# A minibinder for the tryptophan site of a DUF2384 domain-containing protein

A tryptophan marks the binding site on this target, a bacterial DUF2384 domain-containing protein. It sits in a helix, flanked by a loop bearing a phenylalanine and another bearing a proline and a methionine.

Target sequence: MQAAEKAILMVGNKLGLNLSEVAAALNVHPRTVYRYKNHESVPSPDVRDRLGKLREISQLLTEVFVDQEAQLDWLYGSVPMLLGQRPIDKIRKGELDEVISILAGIHSGAFA

Starting binder: PPPFAGLRLLSKSKVSAALALPYPPGEKYRPYYEERVAAVEKIEDELTEIEKKALEYWKKRLAQ

This is the structural model for those sequences.
């Protein structure tokens, strides 16, 4: 079981997000993320759920793509299934379920 | 970056998985993307509604 602090740092590094962008993806103020890191607050159930979704996105990227360069190319590329939107922009808006659905579809097709 | 180069099992992917991959705008890759659009069009009856919309977006981008 990973602490919220460790999970926040890991997904930020993996997805190329600064702490403010991680906060936006979690639908919290950046100050709240600092409080989690300093053990001054405990993440709510909703924040823990969103963090779990960011971890799932990070894991799916590793399973679908050969290396981090390919993962970042996907995150920052215009994707037809998103009608030309970038996965990273969907993440920054906290629209995590759609990104997971697309990656899960690639993962299923890659191994089916 | 080259299209699809980073996908682990590209040769075994469903044809429609191409709709979930990035679209690079360069002319260098246009024939490659046109080939993939043609392959996806051959299975249009098997596509979901979202995949059909993605295909229409992709075709529009290639026409530019």
């Amino acid at each position: 079981m990973q602490a919220a602090e460790k999970a926040i740092l890991m997904v930020g590094n993996k997805l190329g997000l600064n702490l403010s962008e991680v906060a936006a993806a979690l639908n919290v103020h950046p100050r709240t993320v600092y409080r989690y890191k300093n053990h001054e607050s405990v993440p709510s159930p909703d924040v823990r759920d969103r963090l779990g979704k960011l971890r799932e996105i990070s894991q799916l990227l590793t399973e679908v793509f050969v290396d981090q360069e390919a993962q970042l190319d996907w995150l920052y590329g215009s994707v037809p299934m998103l009608l030309g939107q970038r996965p990273i922009d969907k993440i920054r808006k906290g629209e995590l379920d759609e990104v997971i659905s697309i990656l899960a579809g690639i993962h299923s097709g890659a191994f089916a | 970056p080259p299209p699809f180069a980073g996908l682990r099992l590209l040769s075994k992917s469903k044809v429609s998985a191409a709709l979930a991959l990035p679209y690079p705008p360069g002319e260098k890759y246009r024939p490659y993307y046109e080939e993939r659009v043609a392959a996806v069009e051959k299975i249009e009856d098997e596509l979901t509604e979202i995949e059909k919309k993605a295909l229409e977006y992709w075709k529009k981008r290639l026409a530019q």

All structures and binding changes described here are computational predictions, with no laboratory measurement behind them. Each candidate is made from the running best and compared with it. Mutated positions always belong to the binder, and residues named from 62 upward belong to the target.

The starting binder lays its N-terminal loop along target V64 to V66. Its first helix and the following loop form backbone hydrogen bonds with W74, S78 and M81, while its third helix covers P80 and M81.

## The P80 loop and the I106 patch

Candidate 1 changes I to A at position 50 and Y to W at position 57, both in the third helix, and is predicted to bind better. The shortened residue 50 nearly lets go of target M81. W57 keeps the tyrosine's contacts with P80, L83 and G84 and adds a hydrogen bond to the L83 backbone. An indole offers both a broad face and a hydrogen-bond donor, which may explain the gain, although neither mutation is tested alone. Both are carried forward.

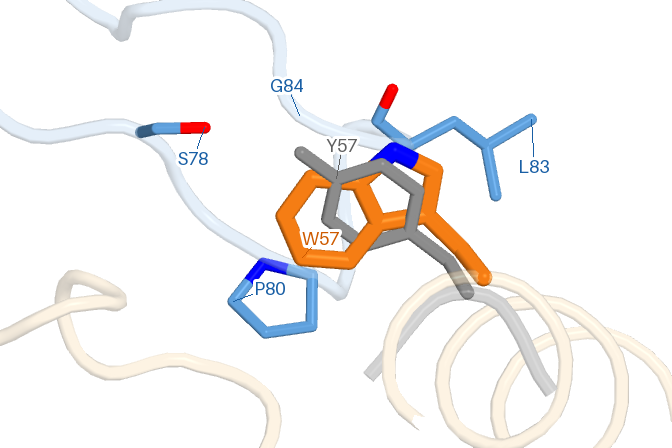
Y to W at position 57 beside target P80, L83 and G84, with the old side chain gray, the new one orange and target residues blue. Dashes in these pictures mark polar contacts in a single prediction; the discussion ignores those that don't recur across predictions.

Candidate 2 combines S to F at position 11, A to H at 17 and P to K at 24, and it ranks far higher. None of the old residues has a steady target contact. F11, in the N-terminal loop, now lies against V64, I106 and H107, and H17 in the first helix also reaches I106. K24 stays clear of the target, while binder F4 gains contact with D73. Covering a largely nonpolar patch with rings is a plausible source of the improvement. This becomes the running best.

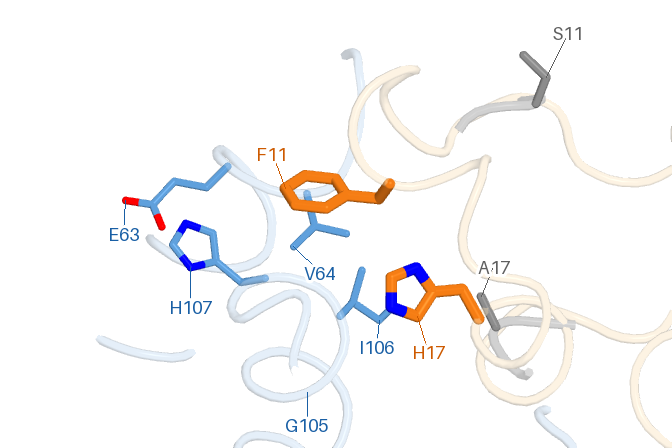
S to F at position 11 and A to H at 17 near target V64, I106 and H107, with the old binder laid onto the new pose.

## The surface around F65 and W74

Candidate 3 changes G to L at position 6, P to D at 22 and Y to H at 23, and is predicted to bind far worse. No reliable placement emerges, so only the old contacts can be interpreted. G6 and Y23 make backbone hydrogen bonds with target V66 and S78, and P22 rests against W74 and G77. Aspartate would put a charge where a rigid nonpolar ring meets the tryptophan.

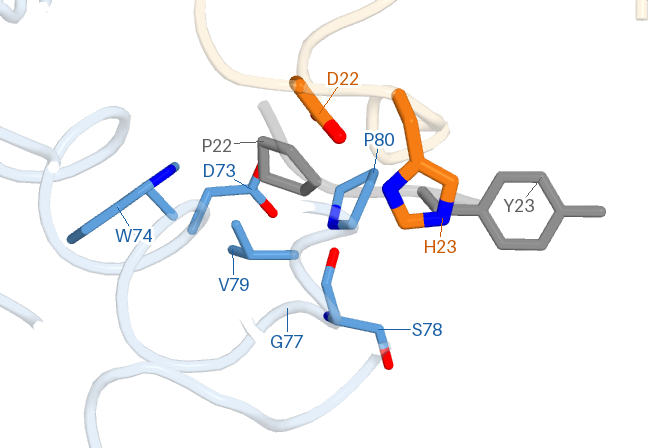
P to D at position 22 and Y to H at 23 near target W74, G77 and S78.

Candidate 4 carries F to Y at position 4, R to K at 8, K to Y at 14 and A to V at 20. It is a much poorer predicted binder. Y4 loses the phenylalanine's contacts with target F65, D73 and W74. K8 keeps hydrogen bonds to the T62 and V64 backbone but drops those to E63 and F65, and Y14 gives up a faint contact with G109. V20 adds I102 and F111, yet binder F11 leaves V64 and H17 leaves I106. Even conservative mutations, taken together, appear to unsettle the fit.

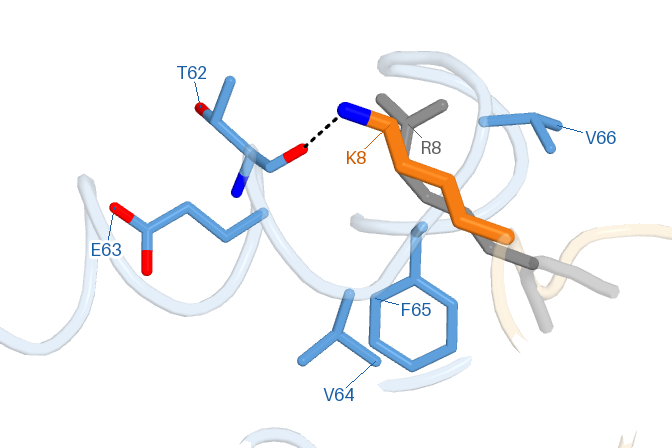
R to K at position 8 alongside target T62 to V66.

Candidate 5, with F to D at position 4, R to W at 8, K to I at 14 and P to V at 22, ranks far lower. Its binding arrangement is uncertain. It replaces both binder rings that lie against target W74, along with the arginine at the T62 to F65 backbone, and any of these losses could matter.

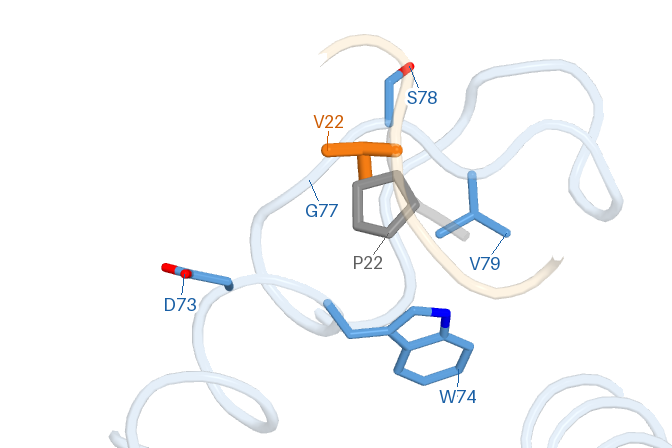
P to V at position 22 near target W74 and G77.

Candidate 6 changes L to M at position 19, A to V at 20, L to M at 21 and P to L at 22. The set is computed to be strongly unfavorable, and the binder cannot be placed with confidence. In the running best, L19 and A20 hydrogen-bond through their backbone to target M81 and W74, and L21 only grazes the surface. Since the replacements are all nonpolar, shape is a likelier problem than polarity.

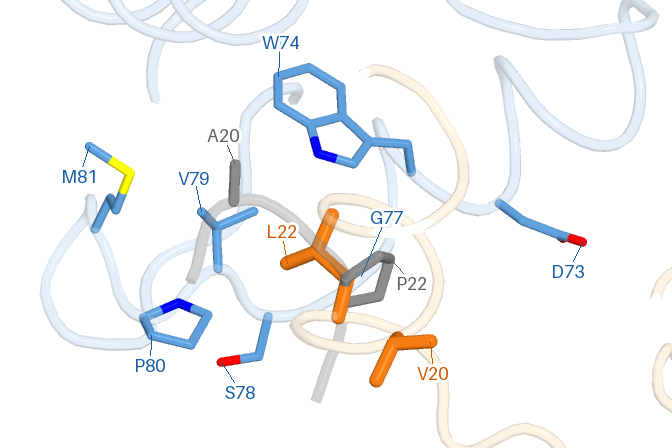
A to V at position 20 and P to L at 22 near target W74, G77 and M81.

Candidate 7 has A to I at position 20, Y to A at 23 and E to D at 51, and is predicted to be highly damaging. The complex is poorly defined. Isoleucine may crowd the space beside target I106, alanine removes the ring from the residue bonded to S78, and the shorter aspartate may fall short of M81.

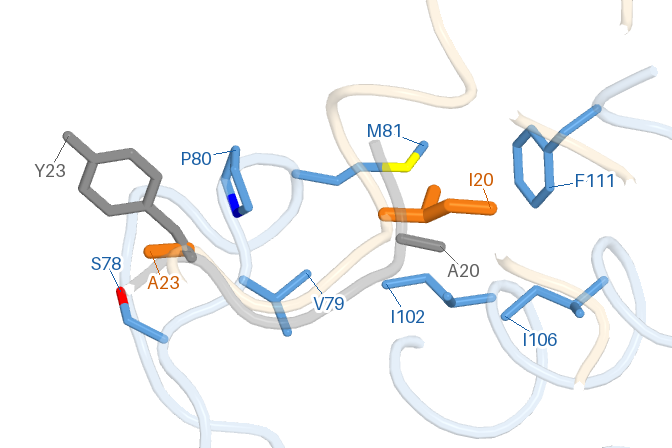
A to I at position 20 and Y to A at 23 near target S78, P80 and I106.

Candidate 8 introduces R to A at position 8, K to R at 14, L to I at 21 and A to D at 50. It ranks far lower, with no dependable docking. The last three positions have only marginal target contacts, so removing the arginine beside T62 to V66 is the most obvious suspect, though effects on the binder's fold are possible.

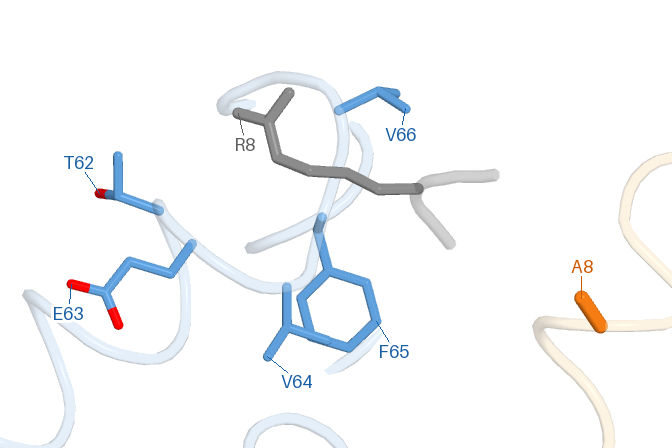
R to A at position 8 near target T62 to V66, with the variant laid onto the earlier design's pose.

Candidate 9 changes F to V at position 4, L to D at 19, Y to M at 23 and A to E at 54, and is predicted to bind much worse. Its position on the target is unresolved. L19 touches target M81, and A54 touches both P80 and M81, so the mutations would bring carboxylates to a nonpolar loop. They also remove aromatic rings at 4 and 23.

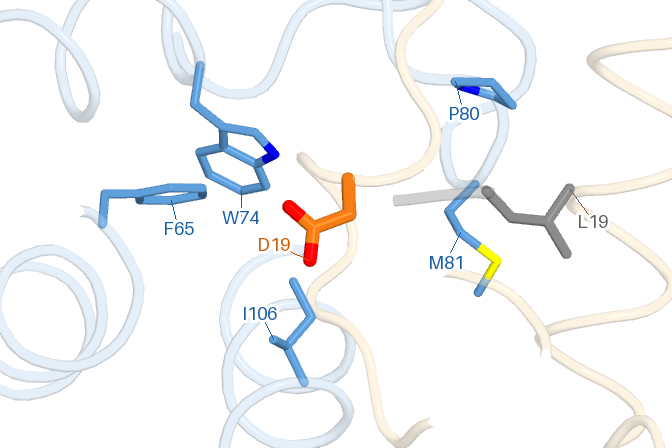
L to D at position 19 near target P80 and M81, with the variant laid onto the earlier design's pose.

Candidate 10 pairs R to W at position 8 with P to V at 22 and is a far poorer predicted binder. Again no trustworthy complex forms. This pair from candidate 5 thus suffices for a large loss, though the arginine's hydrogen bonds and the proline's fit against target W74 remain inseparable as explanations.

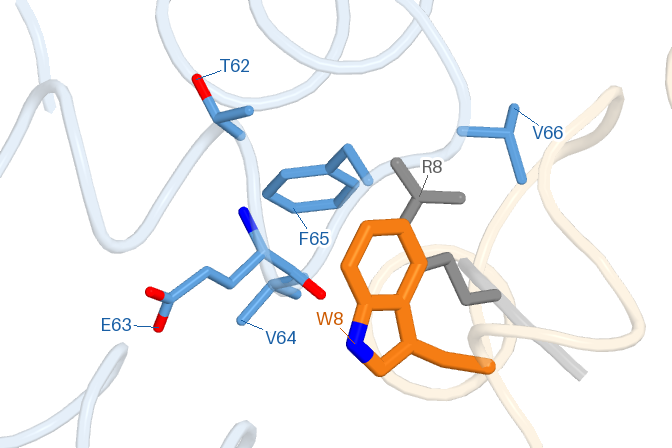
R to W at position 8 beside target T62 to V66.

Candidate 11 makes F to Y at position 4, L to Y at 19, A to Y at 20 and E to M at 51. These are computed to be very unfavorable and leave the binding mode unclear. Bulky tyrosines at 19 and 20 could disturb the backbone's close approach to target M81 and W74.

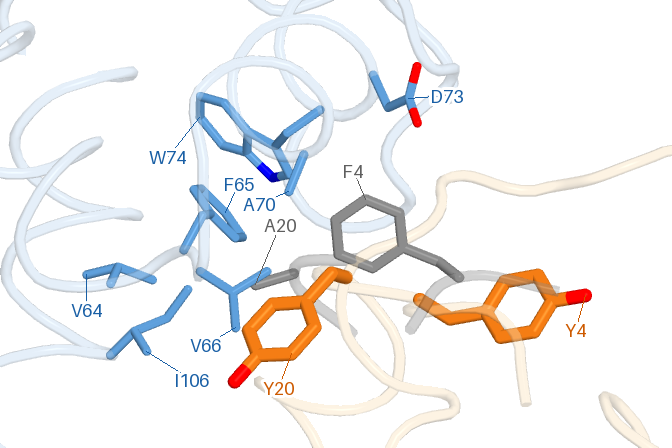
F to Y at position 4 and A to Y at 20 near target F65, W74 and I106, with the variant laid onto the earlier design's pose.

## The V64 to D73 edge and the third helix

Candidate 12, with R to I at position 8, Y to S at 23 and W to L at 57, ranks far lower. No convincing placement results. Neither isoleucine nor leucine has a side-chain donor to replace those of R8 and W57, which may weaken the hold on target T62 and L83.

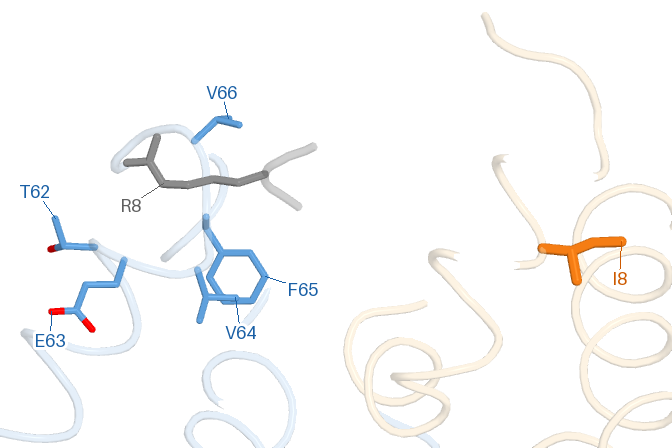
R to I at position 8 near target T62 to V66, with the variant laid onto the earlier design's pose.

Candidate 13 changes L to R at position 7, R to E at 8 and A to V at 54, and is predicted to bind worse. R7 trades the leucine's contact with target F65 for a salt bridge to D73 and hydrogen bonds to the V66 and E69 backbone. E8 retains only contact with F65, and binder L9 takes over the backbone bond to V64. V54 still meets P80 and M81. The loop seems to slide, and the loss of F11's contact with H107 and H17's with I106 may outweigh the new bridge.

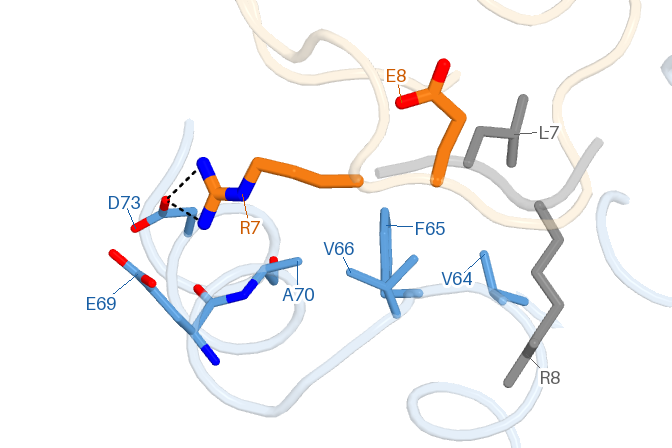
L to R at position 7 and R to E at 8 near target F65, V66 and D73, with the old binder laid onto the new pose.

Candidate 14 combines F to E at position 4, Y to R at 23 and E to D at 51, and is predicted to be severely damaging. The modelled arrangement is unreliable. Glutamate would replace a ring lying against target F65 and W74 and bring a negative charge close to D73.

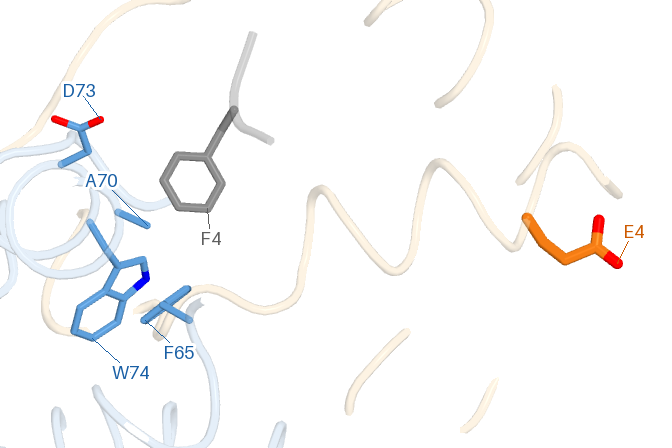
F to E at position 4 near target F65, D73 and W74, with the variant laid onto the earlier design's pose.

Candidate 15 changes L to K at position 7, K to Q at 28, W to M at 58 and R to E at 61, and it is a better predicted binder. K7 leaves target F65 and only brushes V66. M58 keeps the tryptophan's contact with P80, while positions 28 and 61 have no steady contact before or after. Binder R8 gives up its hydrogen bonds to T62 and E63, takes over G6's backbone bond to V66, touches A70 and forms a salt bridge with D73. That rearrangement may underlie the gain, but no single mutation can be credited. All four are carried forward.

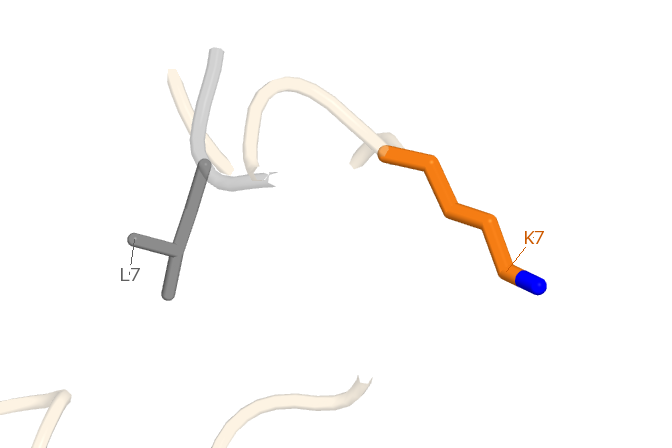
L to K at position 7, with the old binder laid onto the new pose and no target residue close enough to be drawn.

Candidate 16, with K to R at position 7 and A to F at 20, ranks lower. R7 contacts target V66 and A70, and F20 keeps the W74 hydrogen bond and I106 contact while adding M81, I102 and G105. However, binder R8 loses its V66 bond and A70 contact, and F4 leaves F65. The added contacts appear not to repay this disruption.

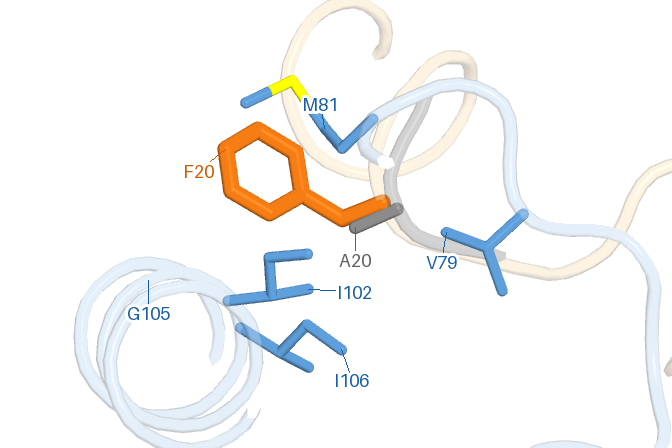
A to F at position 20 among target M81, I102, G105 and I106.

## What the target wants from a binder

The best design is candidate 15, which includes the mutations of candidates 1 and 2. It has a confidently modelled interface and is predicted to bind far better than the starting binder.

Final binder: PPPFAGKRLLFKSKVSHALALPYKPGEQYRPYYEERVAAVEKIEDELTEAEKKALEWMKKELAQ

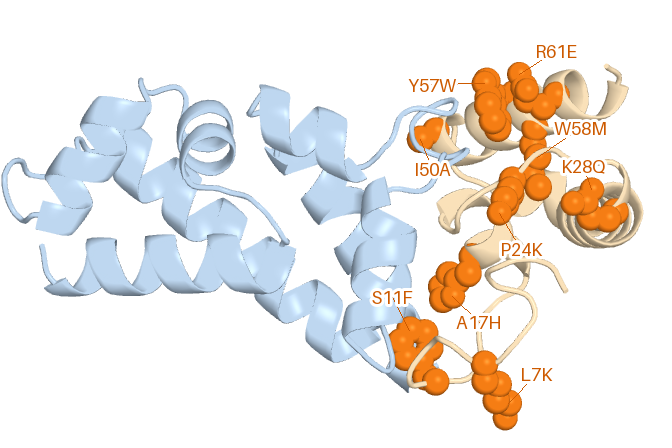
The final complex, with the target pale blue, the binder pale orange and side chains that differ from the start shown as orange spheres.

The predictions favor rings on the target's nonpolar patches: binder F4 against F65 and W74, P22 against W74 and G77, and F11 and H17 against I106. They favor arginine at position 8, which ends up paired with target D73, while binder L9 and L10 cover V64 and F65.

Binder L19, A20 and Y23 supply backbone hydrogen bonds to M81, W74 and S78, and alanine is the preferred occupant of position 20. Over the target's P80 loop, the favored arrangement is a small residue at 54, methionine at 58 and a tryptophan at 57 that can hydrogen-bond to L83.

The changes to avoid are replacing F4, R8, P22 or Y23, enlarging A20, and placing acids at 19 or 54. Every candidate with such a change ranks lower, but each carries several mutations, so these preferences are inferences from combinations.